The target was FliS, a flagellar export chaperone from Rickettsiales, possibly represented here by just one domain. The site was a mostly helical surface where charged side chains mix with exposed hydrophobic ones, and the binder was a 115-residue nanobody.

Target sequence: MNPLEKYKSTTAYTSSTQNQLIFIFDEILKLLYSAKKAMNEKNQESKFRILSRIIEVLYTLKMGVNQDFNQSSNQTIDIFYGATIYKLENINIKGEDPEELKPIIDAISEIRQALIKEVA

Starting nanobody: QVQLQESGGGLVQAGGSLRLSCAASGSILGKSTMTWYRQAPGKQREWVATMFRNGYIGYASSVEGRFTLSRDNAKNTVYLQMNSLKPEDTAVYYCNLMTPLNDYWGQGTQVTVSS

Computed backbone of the complex, before any changes:
């Protein structure tokens, strides 16, 4: 295999994956703000459905990381996904204060910004 | 296409028990969040209990200690064991399955608790 072709194929796959993550993180942020609004309005069904949606998306991302080829960076993001899922599950079951979502919003935003900088 | 079928509802006296079942078509149950909701006439639909994909289970405060959620992956079925039933538990109970992209609902099963 031509070394340049191998590099381009790997770079294209990595770049596509990062762009997909940026898009998914944007959608997660929209959902987190919608969940915060639902909690402010005391709309328990909407809160529960929205947070459960976010949790399902994070599980899908976590499963993808566990099958990834870059192991050191994958361990860090895998721990983040697991911790975030756990926090969201607790907020979904027991949480009444919309401000409990703020640390999660901030963490997702920071990772999204880091991904954007790498693509740029 | 995933189909959900609730069963096990009926009429029971207060203090009695019922076991609801939600059977899913296909083997999607272990890759999704399964939730029971209920809706009494003229009221908003209310969350009852959830089993997250990782097996973590949560209950609404109104049913905690009385209702127990469990899963049989071989039968692709989730169960809601309802004990110490009260007239306030009277509602149509709906099973919901949520995946990252889709939201599936059963048709509901009626539970009526007489005093």
């Amino acid at each position: 295999m031509n070394p340049l072709e191998k590099y381009k194929s790997t770079t294209a796959y990595t770049s596509s994956t990062q762009n997909q993550l940026i898009f998914i993180f944007d959608e997660i942020l929209k959902l987190l703000y919608s969940a915060k609004k639902a909690m402010n309005e005391k709309n328990q069904e909407s809160k529960f459905r929205i947070l459960s949606r976010i949790i399902e998306v994070l599980y899908t991302l976590k499963m993808g990381v566990n099958q990834d080829f870059n192991q050191s960076s994958n361990q860090t993001i895998d721990i983040f996904y697991g911790a975030t899922i756990y926090k969201l599950e607790n907020i979904n079951i027991k949480g009444e204060d919309p401000e409990e979502l703020k640390p999660i919003i901030d963490a997702i935003s920071e990772i999204r910004q880091a991904l954007i900088k790498e693509v740029a | 296409q995933v189909q959900l079928q609730e069963s096990g509802g009926g009429l029971v006296q207060a203090g009695g028990s019922l076991r609801l079942s939600c059977a899913a078509s296909g083997s999607i149950l272990g890759k999704s969040t399964m939730t029971w909701y209920r809706q009494a006439p003229g009221k908003q639909r209310e969350w009852v209990a959830t089993m997250f994909r990782n097996g973590y289970i949560g209950y609404a405060s109104s049913v905690e200690g009385r209702f127990t959620l469990s899963r049989d992956n071989a039968k692709n079925t989730v169960y809601l064991q309802m004990n110490s039933l009260k007239p306030e538990d009277t509602a149509v109970y709906y099973c919901n399955l949520m995946t990252p992209l889709n939201d599936y609902w059963g048709q509901g099963t009626q539970v009526t608790v007489s005093s």

Residues are numbered sequentially along each chain, without an antibody numbering scheme. Every structure and binding outcome here was computed, and none was measured.

## Mutant 1: R53H+P100A

The binder's R53, in CDR2, formed a salt bridge with target E56 and leaned on target Y59. P100, in CDR3, touched target E56 and V57 and made a backbone hydrogen bond to target R53. Together, the swaps were predicted to strengthen binding, and both entered the working design.

H53 hydrogen-bonded to target E56 and lay against both it and Y59, while A100 kept proline's contacts. A snugger histidine or a less constrained loop could explain the gain, but the pair did not separate them.

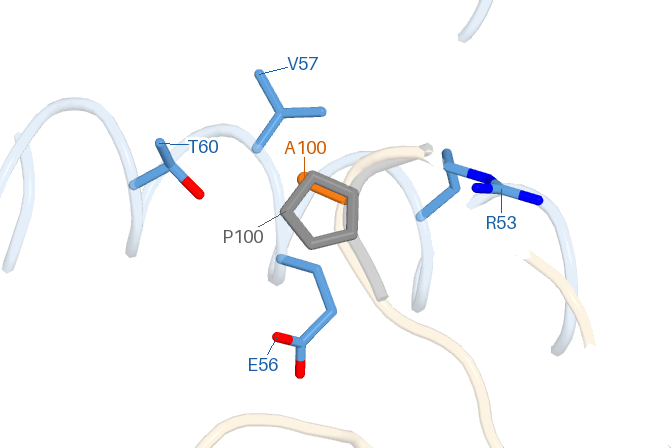
P100A with target R53, E56, V57 and T60, the old side chain in gray, the new in orange and target residues in blue. Here and below, any dashes link polar atoms that lie close in one sampled model; some don't hold up in repeat predictions, and the text doesn't count them.

## Mutant 2: T33R

T33, in CDR1, touched target S52 and hydrogen-bonded to E56. With arginine there, the modelled interface improved greatly, and the swap was kept.

R33 hydrogen-bonded to target S52, lay along I55 and E56, and formed a salt bridge with E89. Binder T35 and Y37 gained contact with target F48, although binder F52 and N54 lost some contacts. Arginine probably suited this spot because its long stem could cross the helix surface and deliver a positive charge to a carboxylate.

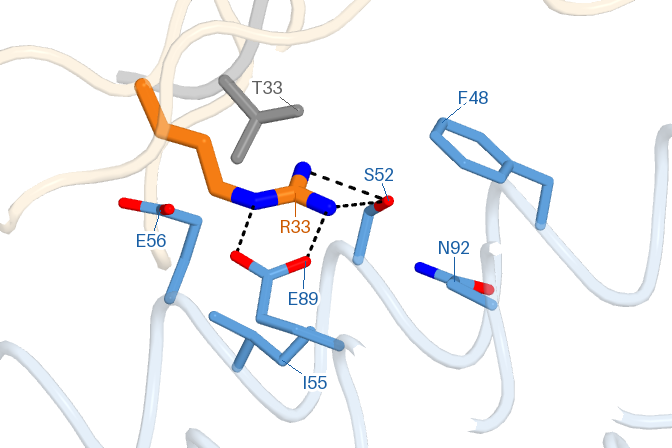
T33R with target F48, S52, I55, E56 and E89.

## Mutant 3: Y56K

Y56, in CDR2, had no consistent target contact at this stage. Lysine left predicted binding about the same and was not adopted.

K56 hydrogen-bonded to target N90, but the losses included binder R33's salt bridge to target E89, so the effects may have cancelled.

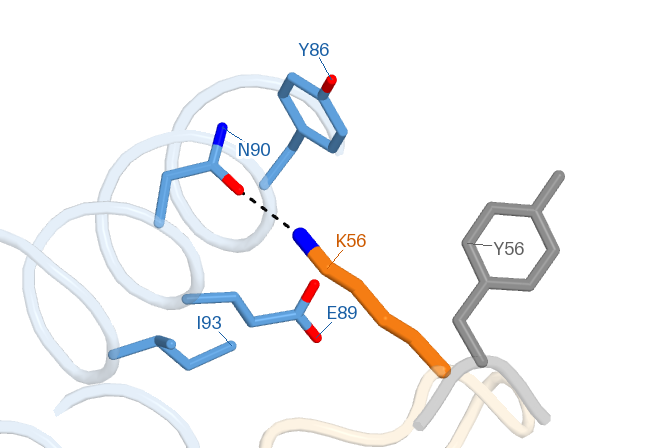
Y56K with target Y86, E89, N90 and I93.

## Mutant 4: R33T+N102D

Binder R33 engaged target S52, I55, E56 and E89, while N102, in CDR3, made a backbone hydrogen bond to target R53. This mutant was expected to be a weaker binder and was dropped.

D102 kept the backbone bond. T33 returned to bonding with target E56, without the E89 salt bridge, and packing around target F48 thinned. Given mutant 2, losing arginine was the likelier cause.

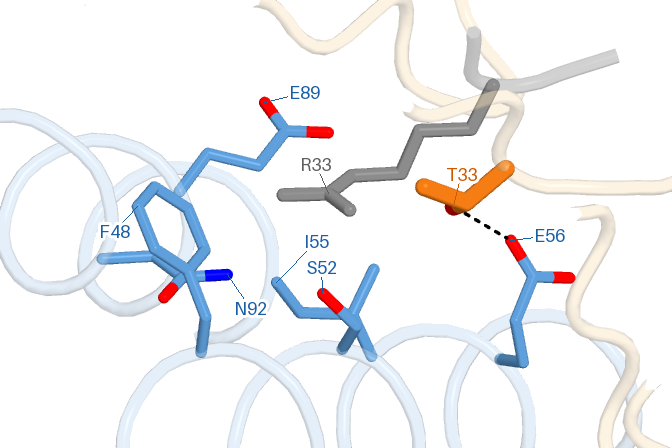
R33T with target F48, S52, I55, E56 and E89.

## Mutant 5: F52W

F52, in CDR2, rested against target E89 and I93. The modelled interface deteriorated sharply with tryptophan, so phenylalanine stayed.

W52 touched the same residues, while binder R33 lost contact with target I55. The larger ring may have crowded the arginine, though the contacts hardly account for so large a drop.

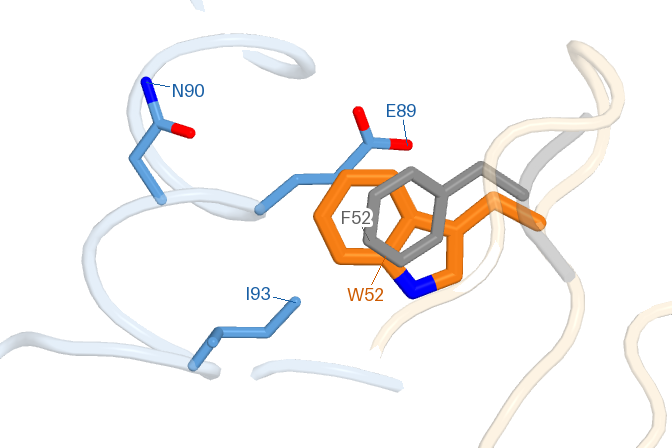
F52W with target E89, N90 and I93.

## Mutant 6: F52Q

The same phenylalanine, against target E89 and I93, next became glutamine. This swap was predicted to strengthen binding and joined the working design.

Q52 touched target E89 and gave up I93. A flexible polar side chain plausibly made a better neighbour for the charged glutamate than either aromatic ring did.

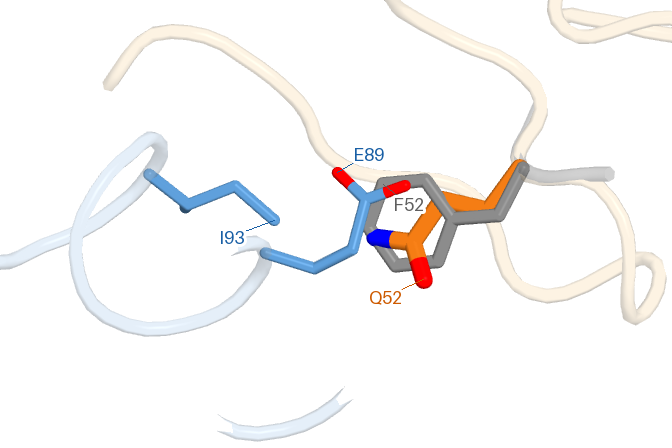
F52Q with target E89 and I93.

## Mutant 7: A100M

Binder A100 now touched only target V57. Methionine left the modelled interface about as good as before, and alanine was retained.

M100 reached target T60 as well and made a backbone hydrogen bond to target R53. These additions apparently offered little net benefit.

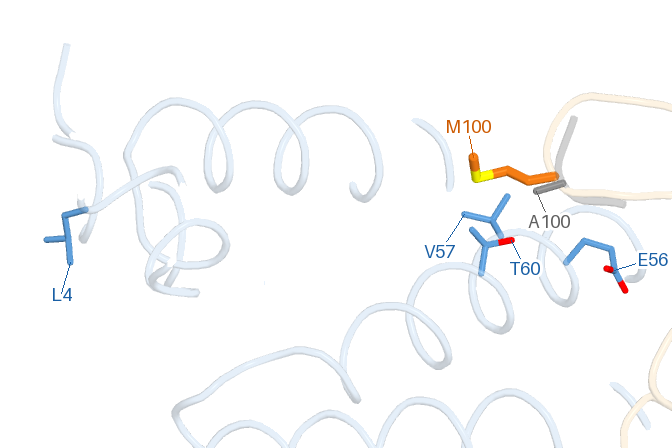
A100M with target L4, E56, V57 and T60.

## Mutant 8: N102Y

Binder N102 met target R53 through a backbone hydrogen bond. The tyrosine mutant was expected to bind about equally well and was not carried forward.

Y102 made the same bond and nothing more, suggesting that the side chain mattered little.

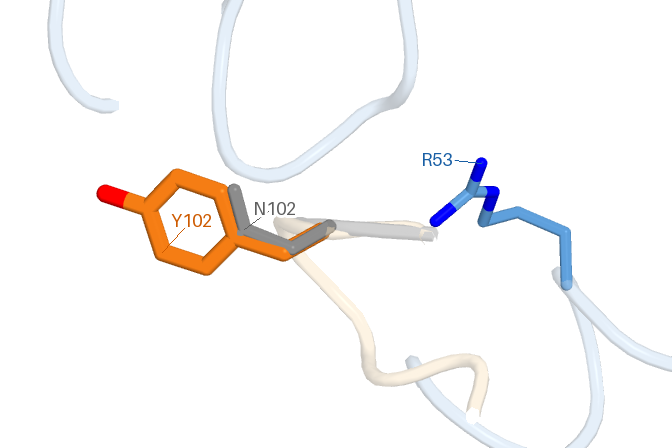
N102Y with target R53.

## Mutant 9: T50M+M98Y

T50, in CDR2, touched target F48, and M98, in CDR3, nestled among target R49, S52 and R53. The pair was predicted to weaken binding severely and was discarded.

No reliable binding arrangement emerged, so there were no new contacts to read. Either larger side chain might have overfilled its space.

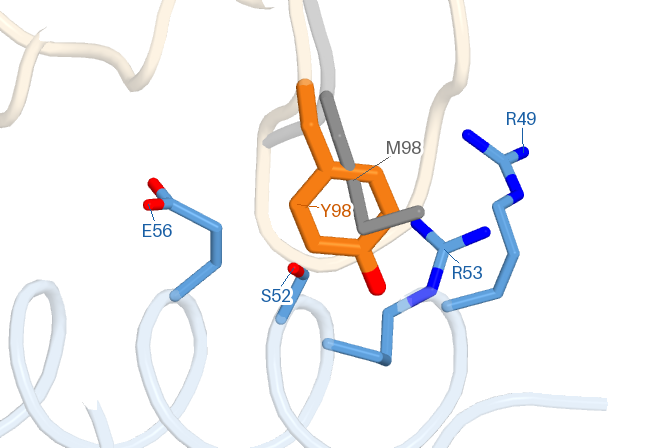
M98Y with target R49, S52, R53 and E56, the mutant overlaid on the earlier design's pose.

## Mutant 10: Q52F+H53R

Binder Q52 touched target E89, and binder H53 engaged target E56 and Y59. When both starting residues were restored, the modelled interface deteriorated greatly, and neither was kept.

F52 regained target I93 and binder R53 regained its salt bridge to target E56, but binder Y37 lost a hydrogen bond to target R49, and packing on target F48 and I55 diminished. The drop exceeded the gain from F52Q alone, hinting that histidine also helped.

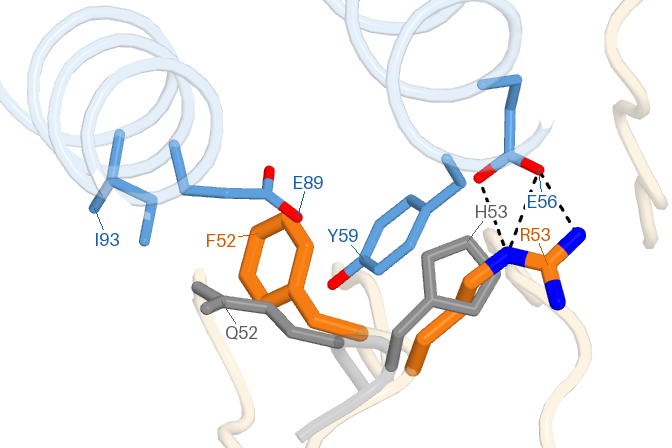
Q52F+H53R with target E56, Y59, E89 and I93.

## Mutant 11: Y59R+N102A

The binder's Y59, in CDR2, only grazed target I93, while N102 had its backbone bond to target R53. Predicted binding was essentially unchanged, and the working design stood.

R59 and A102 reproduced those contacts, probably because neither position relied on its side chain to engage the target.

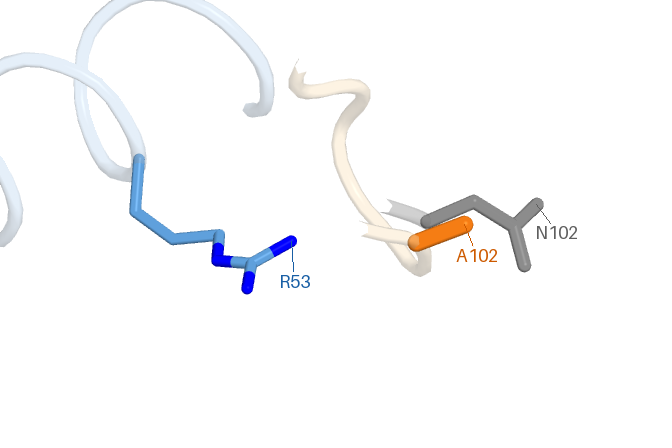
N102A with target R53.

## Mutant 12: T50L+A100I

Binder T50 touched target F48, and binder A100 touched target V57. This mutant was expected to be neither a stronger nor a weaker binder and was set aside.

L50 added contact with target I93, and I100 with target E56. Both larger residues seemed to fit, without any evident joint advantage.

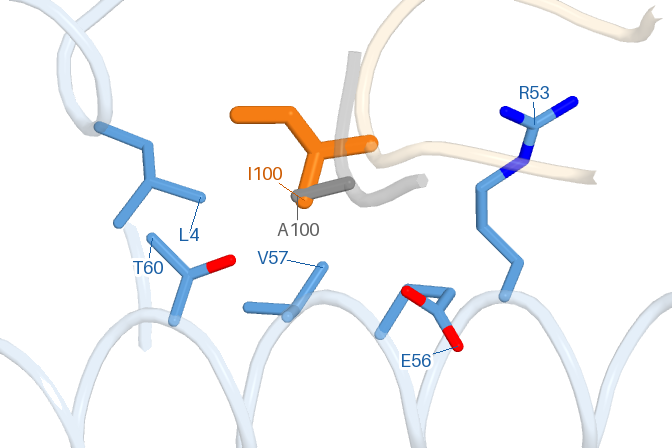
A100I with target L4, R53, E56, V57 and T60.

## Mutant 13: T99K+D103N

In CDR3, T99 made a backbone hydrogen bond to target R53, and D103 formed a salt bridge with target R49. The swaps were predicted to weaken binding drastically and were rejected.

The nanobody could not be placed with confidence. Adding a positive charge and removing a negative one near these target arginines was plausibly unfavorable, though neither swap was tested alone.

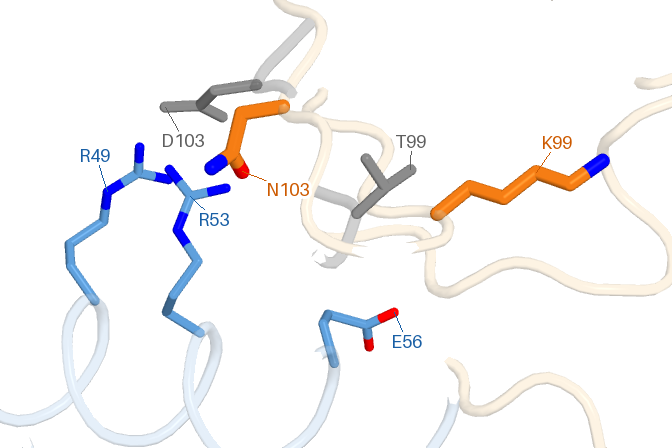
T99K+D103N with target R49, R53 and E56, the mutant overlaid on the earlier design's pose.

## Mutant 14: D103E

This swap lengthened binder D103, the salt-bridge partner of target R49, while preserving its charge. The modelled interface deteriorated, so aspartate stayed.

E103 kept the bridge and binder R33 gained one to target E56, but hydrogen bonds from binder R33, Y37 and Q44 to target S52, R49 and N43, respectively, disappeared. The extra length may have shifted how the nanobody sat.

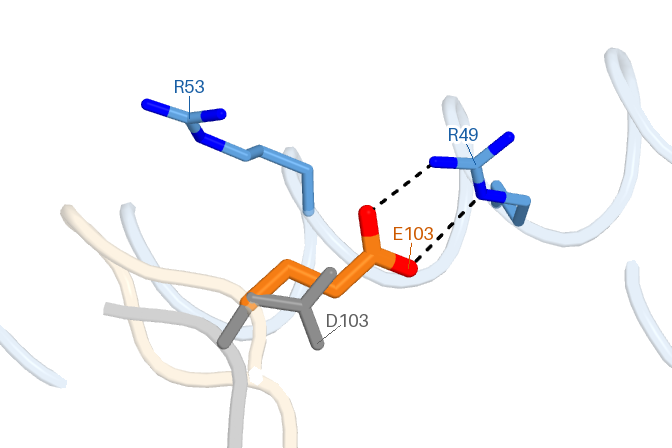
D103E with target R49 and R53.

## Mutant 15: G58L

G58, in CDR2, made only glancing contact with target I93. The leucine mutant was expected to be a weaker binder and was not kept.

L58 pressed against target E89 and I93, but framework Y37 lost its hydrogen bond to target R49, and framework Q44 let go of target N43 and E45. Added bulk may have tilted the framework away.

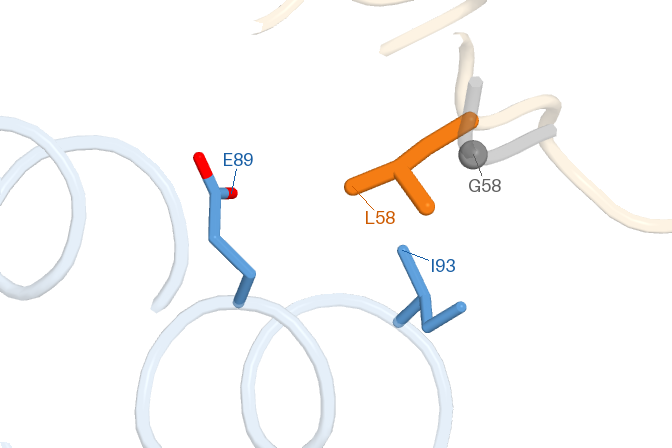
G58L with target E89 and I93.

## Mutant 16: T50G+Q52H

Binder T50 sat against target F48, and binder Q52 against target E89. Changing both was predicted to weaken binding greatly, leaving the working design in place.

H52 hydrogen-bonded to target E89 and touched I93, but G50 made no lasting contact, and framework Q44 and W47 lost contacts. A cavity beside target F48, a ring back at binder position 52, or both could have been responsible.

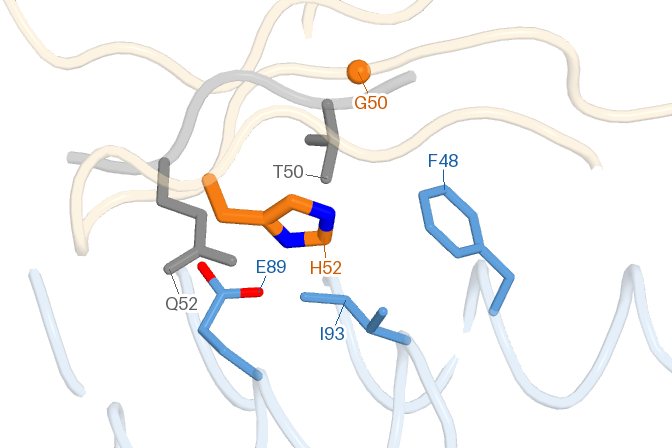
T50G+Q52H with target F48, E89 and I93.

## The resulting design and what the predictions favored

The best design overall carried T33R+F52Q+R53H+P100A. Its interface was modelled with confidence, and it was expected to be a far stronger binder than the starting nanobody.

Final sequence: QVQLQESGGGLVQAGGSLRLSCAASGSILGKSRMTWYRQAPGKQREWVATMQHNGYIGYASSVEGRFTLSRDNAKNTVYLQMNSLKPEDTAVYYCNLMTALNDYWGQGTQVTVSS

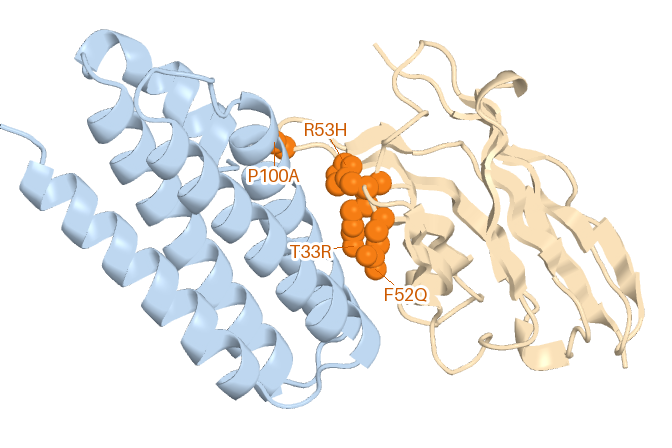
The whole final complex, with the target pale blue, the binder pale orange and side chains that differ from the start as orange spheres.

The predictions most clearly favored arginine at binder position 33, spanning target S52, I55, E56 and E89. They preferred polar glutamine to aromatic rings at binder 52, and probably histidine to arginine at 53. In CDR3 they favored a short acidic residue at 103 facing target R49, with M98 and T99 retained beside target R53. Binder T35, Y37, W47 and T50 covered target F48, while framework Q44 and R45 met target N43 and E45, although most of these were never varied.

Binder positions 56, 59, 100 and 102 tolerated the alternatives tried in the neutral mutants, as did 50 with leucine. The predictions argued against bulk at 58 and a longer acid at 103. From paired swaps only, they also cautioned against enlarging 50 and 98 together, emptying 50 while putting a ring at 52, and making CDR3 more positive near the target's arginines.